Target, a PaaI family thioesterase from Actinomycetes: MRDGSIPSPPIFRLFDFRPVEVSRGDVVFTCQPDESAYNPIGLVHGGLLCTILDTAVGCAVQTTLEAGVAYTSIEIKVNYLRPVRIVAGRPNRLIAHGWTTRPGRRVAFAEGDVRDDDGKVVATGSGSCLIIS

Starting binder, an 88-residue minibinder: SLRIFNEQGELLVVQRPDGGANIDFQAFLMSEALESLLDKGEISSKTLAENLRRAEEEVTNDPDLPPRLAADIRRMIRQMKRLFASRN

Structure prediction before any mutation:
């Protein structure tokens, strides 16, 4: 497992976090949060949304780097736009999209959003990454 | 493009490799997707094998692919075939 440049495989399993579109500088994942992601009042925790966005942004950056080149996150800013609830009997799927806005040899920039199963944006993110050669 | 369909013809995951950057990392992401699809029963091992065989033929027969890219994609597909061949 490469340090700081690839998300841990266990997090992919924890919430069924699965790639569904894979392109250079542009990735889409789905995930399936469950009640373990709840805050005390029954909303999906902002920390999970932040983790999803960080993973999507980071993977988008990593797809633009040559083999053996790593990155580390400098900053991610997340805006939480809508609360997310888990509704029994519904799919409750989240779709995370990450894309590079400026790939670079020293610093790369990427953005992302998370949408619910109805297509509504529930959070957005923007991040910067230091390229480690 | 490498496209993986289920038995009903629904597209499950797509990869769009190009002549640039980190095809090995794209292959890692694709392998994670395929493992999840098999584990959840969204595709059978037989259907996945058929998809990978078709994809390798399409790459081999595509005159517009640069030869180095075609070789890299074929290598990636063959690695996926090996990784998932033991999933019965």
């Amino acid at each position: 497992m490469r340090d700081g440049s690839i998300p841990s495989p266990p997090i992919f399993r924890l919430f069924d976090f699965r790639p569904v579109e894979v392109s250079r500088g542009d990735v889409v994942f789905t995930c399936q949060p469950d009640e373990s992601a709840y805050n005390p009042i029954g909303l999906v925790h902002g920390g999970l949304l932040c983790t999803i966005l960080d993973t999507a942004v980071g993977c988008a950056v990593q797809t633009t780097l040559e083999a053996g080149v790593a990155y580390t996150s400098i900053e991610i800013k997340v805006n939480y736009l809508r609360p997310v609830r888990i509704v029994a009997g519904r799919p409750n799927r989240l779709i995370a999209h990450g894309w590079t806005t400026r790939p670079g040899r020293r610093v790369a920039f990427a953005e992302g959003d998370v949408r619910d199963d109805d297509g509504k944006v529930v959070a957005t993110g923007s991040g910067s990454c230091l390229i480690i050669s | 493009s490498l496209r993986i369909f289920n038995e009903q013809g629904e597209l499950l995951v797509v990869q769009r490799p190009d002549g640039g950057a980190n095809i090995d990392f794209q292959a890692f992401l694709m392998s994670e997707a395929l493992e999840s699809l098999l584990d959840k029963g969204e595709i059978s091992s037989k259907t996945l094998a058929e998809n990978l065989r078709r994809a390798e033929e399409e790459v081999t027969n595509d005159p517009d692919l640069p030869p180095r890219l075609a070789a890299d994609i074929r290598r990636m597909i063959r690695q996926m075939k090996r990784l998932f061949a033991s999933r019965n």

The binder's second strand pairs with the target's backbone at Val20 and Val22. A loop then passes target Arg24 and Leu65, and the first helix crosses a largely nonpolar patch (target Phe12, Pro19, Val22, Phe29, Cys59) to reach target Asp16 and Arg18. All structures and binding effects here are computed, not measured.

## Variant 1

Arg16Gly+Asp18Pro+Leu29Met replaces a salt bridge to target Glu21, a contact with target Arg24 and a leucine in the nonpolar patch. This binder is predicted to engage the target less tightly than the starting design, which remains the current lead. Met29 still fills the patch and new backbone hydrogen bonds form, but these may not repay the lost salt bridge.

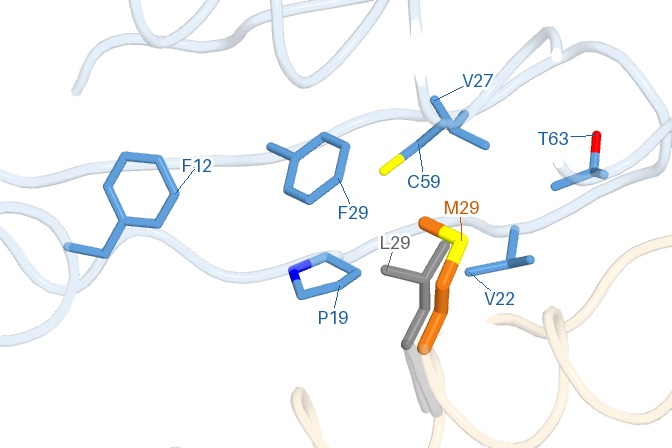
Leu29Met near target Pro19, Val22 and Phe29, with the old side chain gray, the new one orange and target residues blue. Here and below, any dashes link polar atoms that lie close in one sampled model; only those that persist from model to model count as bonds in the text.

## Variant 2

Gln15Arg+Asn22Ala+Glu32Trp alters residues touching target Val22, Leu65 and Phe12, respectively. The computed binding call is a large loss. No reliable placement emerges, though alanine necessarily gives up Asn22's side-chain hydrogen bond to the target backbone.

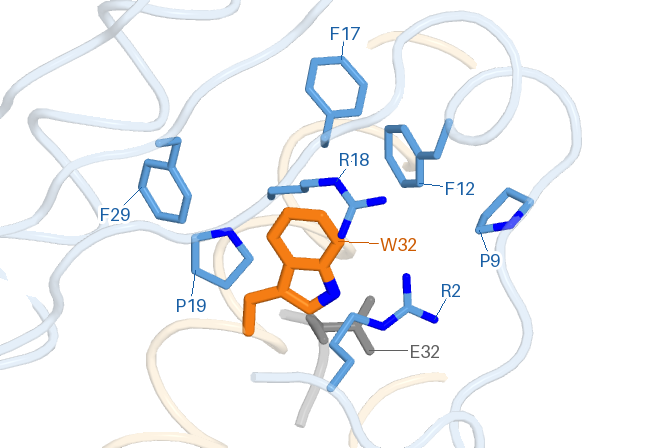
Glu32Trp near target Pro9, Phe12 and Pro19.

## Variant 3

In Phe25Ile+Leu29Phe+Glu32Pro, the outgoing helix residues cover target Thr63, the nonpolar patch and target Phe12. Modelled binding is far weaker than the current lead's, and the arrangement is uncertain. Proline lacks a backbone amide hydrogen and may disrupt the helix.

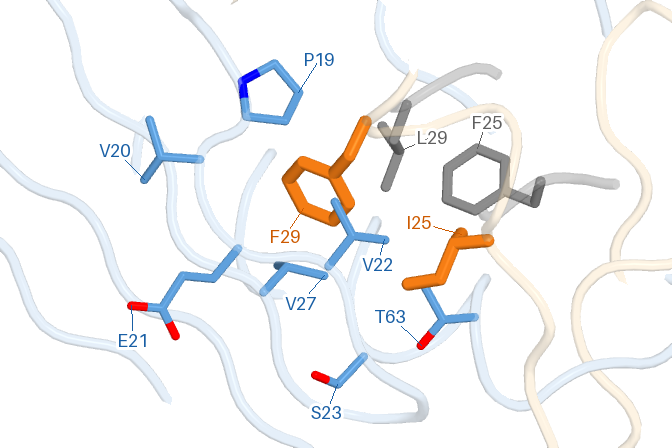
Leu29Phe and Phe25Ile, overlaid on the earlier pose, near target Pro19, Val22 and Thr63.

## Variant 4

Asp24Leu+Leu29Thr+Ser36Gln changes a residue grazing target Ala67, the patch leucine, and a serine hydrogen-bonded to target Asp16 and Arg18. The binder is expected to hold far less tightly than the current lead. Its position is unresolved, but small, polar threonine plausibly covers the patch poorly.

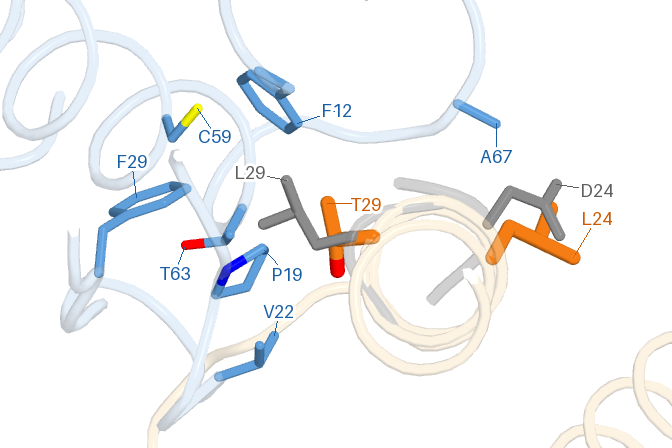
Leu29Thr and Asp24Leu, overlaid on the earlier pose, near target Val22, Phe29 and Ala67.

## Variant 5

Ala21Trp+Ser36Trp enlarges an alanine lying against target Arg24 and Leu65, and the serine beside target Arg18. The prediction is a large loss, without a dependable model of the complex. Either tryptophan could crowd a spot previously holding a small residue.

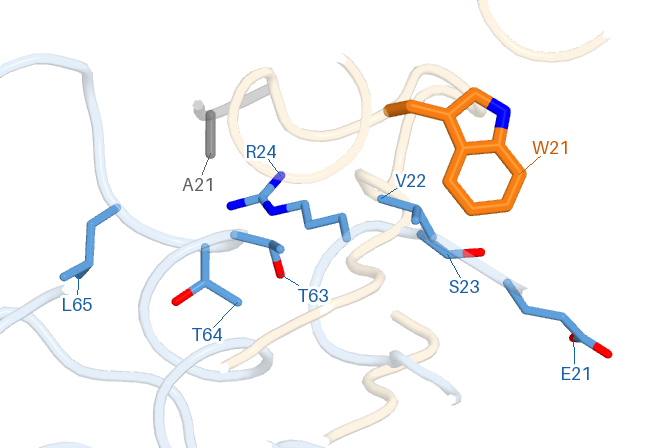
Ala21Trp, overlaid on the earlier pose, near target Arg24 and Leu65.

## Variant 6

Leu12Thr+Asp24Leu+Leu29Met alters glancing contacts with target Val20 and Ala67, plus the patch leucine. Predicted binding falls far below the current lead's, and no clear pose forms. Met29 was accommodated in variant 1, so suspicion leans toward the other swaps or the combination.

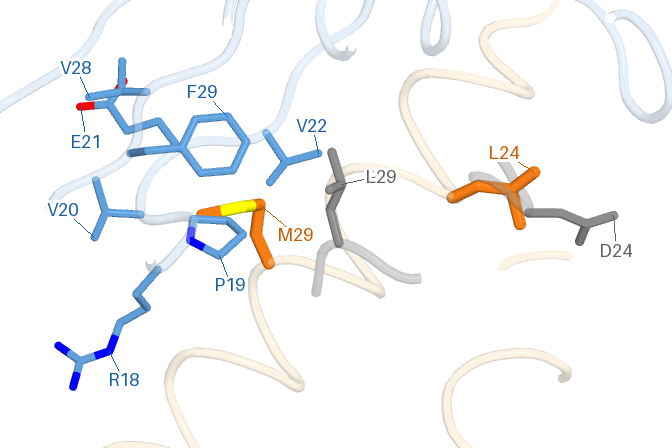
Leu29Met and Asp24Leu, overlaid on the earlier pose, with target Pro19, Val22 and Phe29.

## Variant 7

Val13Ile+Ser36Asp+Leu37Val changes the valine against target Val20 and both helix residues against target Arg18. The binder is modelled as engaging far less tightly, in no trustworthy orientation. Asp36 could attract target Arg18, but might also be repelled by target Asp16.

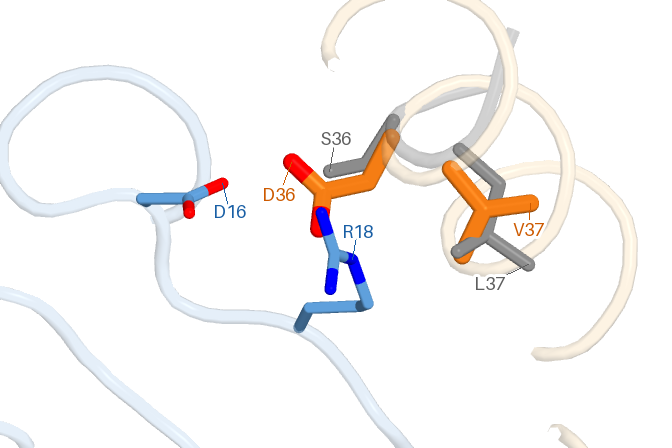
Ser36Asp and Leu37Val, overlaid on the earlier pose, near target Asp16 and Arg18.

## Variant 8

Asn22Ser+Leu29Ser+Glu35Leu replaces the asparagine bonded to target Leu65, the patch leucine and a glutamate skimming target Arg13. The computed call is a large loss, with the docking left in doubt. Like threonine, serine at position 29 probably leaves the nonpolar surface underfilled.

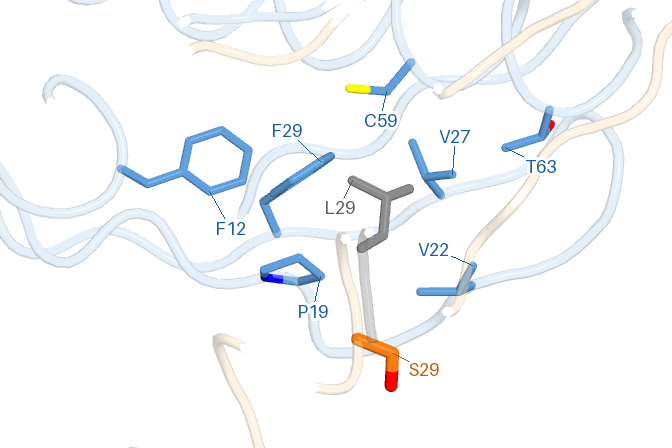
Leu29Ser, overlaid on the earlier pose, near target Pro19, Val22 and Phe29.

## Variant 9

In Gln26Met+Glu35Asp+Leu83Met, the old glutamine rests on target Val22, the glutamate just reaches target Arg13, and the third-helix leucine makes no lasting target contact. The variant is predicted to bind more strongly and becomes the current lead.

Met26 spans target Val22 and Ser23, and binder Asn22 gains a backbone hydrogen bond to target Thr63, although binder Met30 leaves target Val22. Neither Asp35 nor Met83 steadily touches the target. Methionine's flexible, nonpolar chain is thus a plausible contributor at position 26, though it is not tested alone.

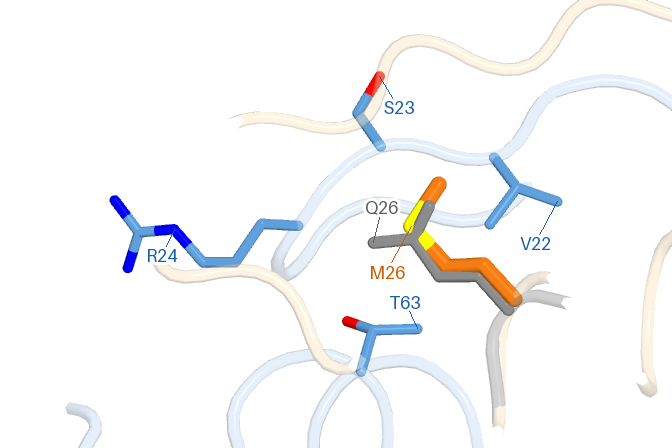
Gln26Met near target Val22, Ser23 and Arg24.

## Variant 10

Gly20Ser+Phe25Tyr+Leu37Lys alters a glycine brushing target Arg24, the ring against target Cys59, Gln62 and Thr63, and the leucine on target Arg18. Expected binding is far looser than the current lead's, with no convincing placement. Lysine may be repelled by that arginine, and tyrosine's hydroxyl may lack room.

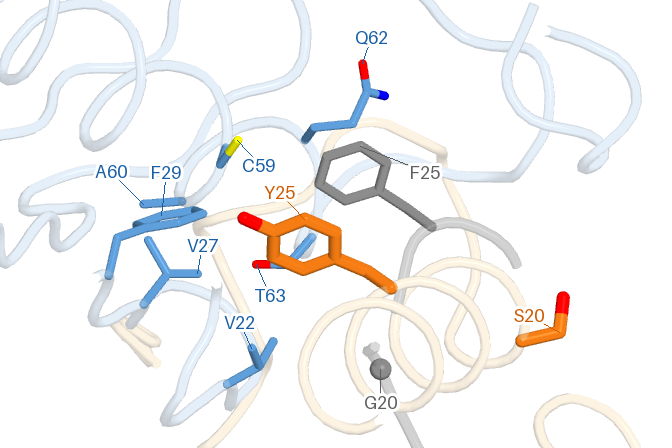
Phe25Tyr and Gly20Ser, overlaid on the earlier pose, near target Cys59, Gln62 and Thr63.

## Variant 11

Phe25Trp+Leu29Met+Lys40Met changes the same ring, the patch leucine and a lysine at the fringe of target Asp16 and Arg18. The modelled call is a large loss, and the geometry is unreliable. Tryptophan may fit poorly where phenylalanine sits, but the swaps cannot be separated.

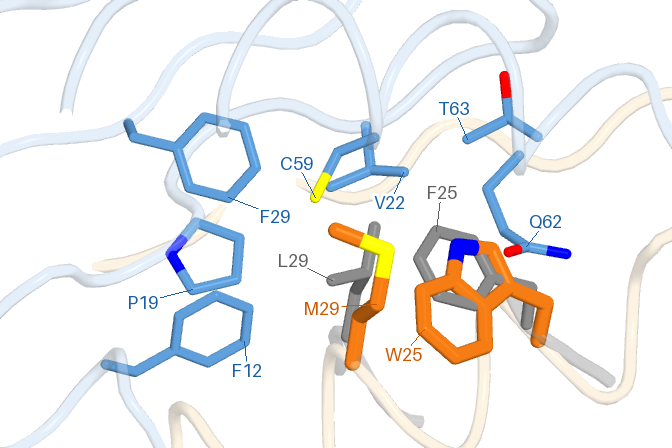
Phe25Trp and Leu29Met near target Phe12, Cys59 and Thr63.

## Variant 12

Val13Ile+Met26Gln+Asp39Thr replaces residues lying on target Val20 and on target Val22 and Ser23, plus an aspartate with no stable target contact. Computed binding is weaker than the current lead's. Ile13 still meets target Val20, but Gln26 loses target Ser23, and binder Asn22 loses its bond to target Thr63. This reversal of variant 9's contacts supports methionine at position 26 without isolating it.

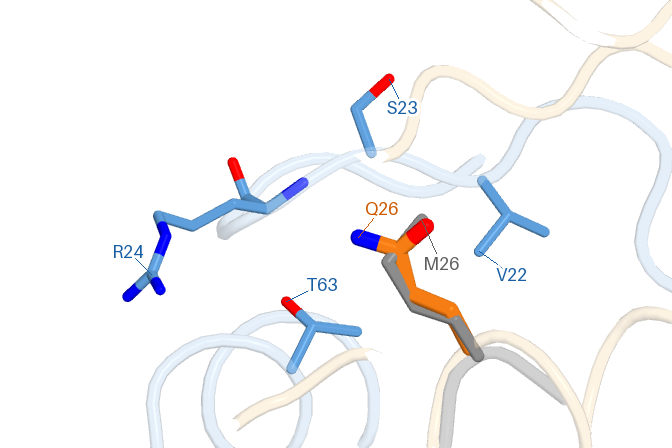
Met26Gln near target Val22 and Ser23.

## Variant 13

Ala21Arg+Glu32Gly replaces the alanine against target Arg24 and a glutamate that now hydrogen-bonds to target Ser8 and touches target Phe12 and Pro19. The binder is predicted to engage far less tightly. Arg21 forms a salt bridge with target Glu66, but Gly32 has no steady contact, and binder Asn22 loses its hydrogen bonds to target Gln62, Thr63 and Leu65. The new charge pair apparently cannot offset these losses.

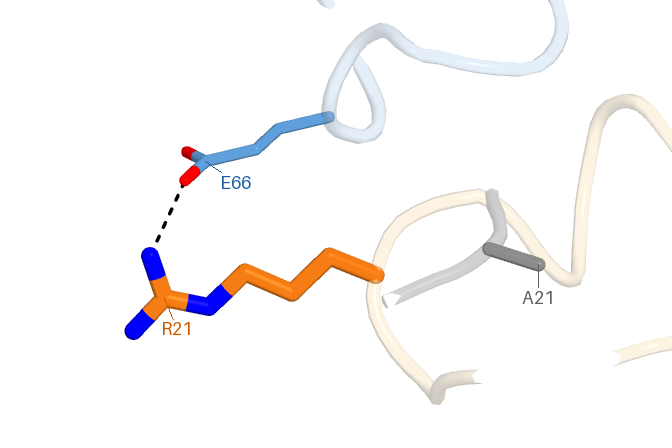
Ala21Arg near target Glu66, with the old binder overlaid on the new pose.

## Variant 14

Val13Lys+Phe28Ile+Glu32Ile changes residues contacting target Val20, Pro9 and Ser8, respectively. The expected result is a large loss, and no credible pose is found. Isoleucine cannot replace Glu32's hydrogen bond, and lysine may suit the nonpolar valine poorly.

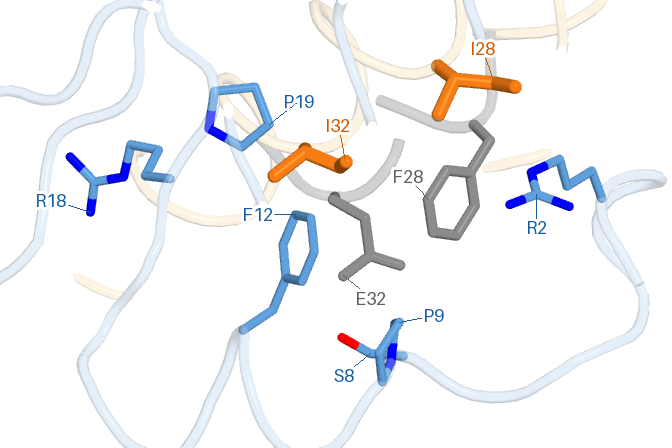
Glu32Ile and Phe28Ile, overlaid on the earlier pose, near target Ser8, Pro9 and Phe12.

## Variant 15

Glu32His+Ser36Arg+Leu37Tyr alters the glutamate at target Ser8 and both helix residues against target Arg18. Modelled binding is weaker than the current lead's. His32 keeps the bond to target Ser8, and Tyr37 still rests on target Arg18. Arg36 pairs with target Asp16 but approaches target Arg13 and Arg18, so repulsion may outweigh that attraction.

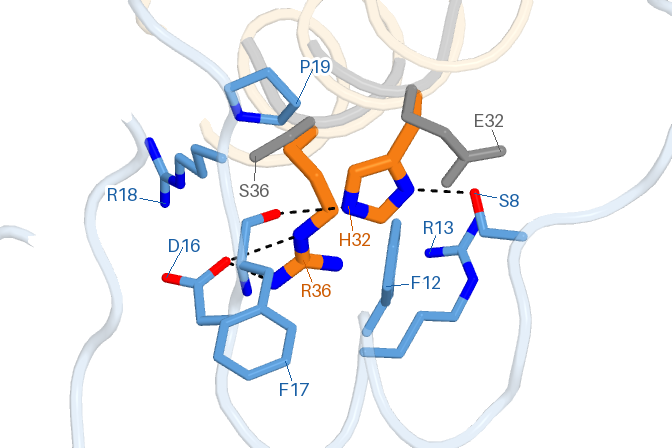
Glu32His and Ser36Arg near target Ser8, Arg13, Asp16 and Arg18.

## Variant 16

Val13Leu+Gln15Val changes strand residues that lie against target Val20 and Val22. This binder is predicted to engage more tightly and becomes the current lead.

Both new side chains keep those partners. Binder Arg16 gains a hydrogen bond to target Ser23 and binder Phe28 reaches target Phe12, while contacts from binder Val14 to target Glu21 and binder Leu29 to target Phe29 lapse. Valine favors strands, and both new residues match their nonpolar neighbors, so either swap could help.

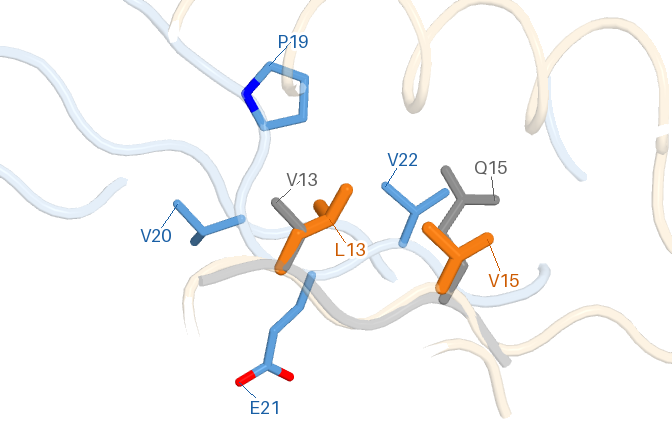
Val13Leu and Gln15Val near target Val20 and Val22.

## What the target wants

The best design is variant 16, carrying Val13Leu+Gln15Val+Gln26Met+Glu35Asp+Leu83Met. It has a confidently modelled interface and is predicted to bind far better than the starting design.

Final sequence: SLRIFNEQGELLLVVRPDGGANIDFMAFLMSEALDSLLDKGEISSKTLAENLRRAEEEVTNDPDLPPRLAADIRRMIRQMKRMFASRN

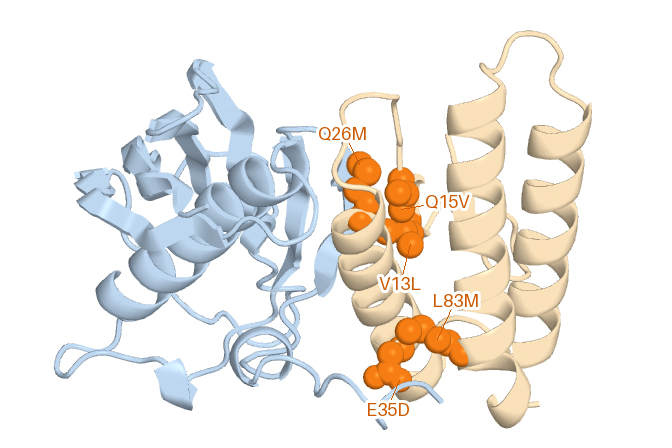
The final complex, with the target pale blue, the binder pale orange and side chains that differ from the start as orange spheres.

The predictions favor a binder strand that pairs through Val14 and Arg16 with the backbone of target Val20 and Val22, with nonpolar Leu13 and Val15 against those valines. On the helix, they favor Phe25 against target Cys59 and Thr63, Met26 along target Val22 to Arg24, Phe28 on target Pro9 and Phe12, and Leu29 in the nonpolar patch.

Around this core, the favored designs keep specific polar partners: binder Arg16 with target Glu21, Asn22 with the target backbone near Leu65, Glu32 with target Ser8, and Glu42 with target Arg18. Small, neutral Ser36 fits between the opposite charges of target Asp16 and Arg18, with binder Leu37 alongside.

The predictions discourage small polar residues at binder position 29, bulk at 21, larger rings at 25, bulk or charge at 36, and proline or glycine at 32. Because every variant combines swaps, these preferences remain inferences.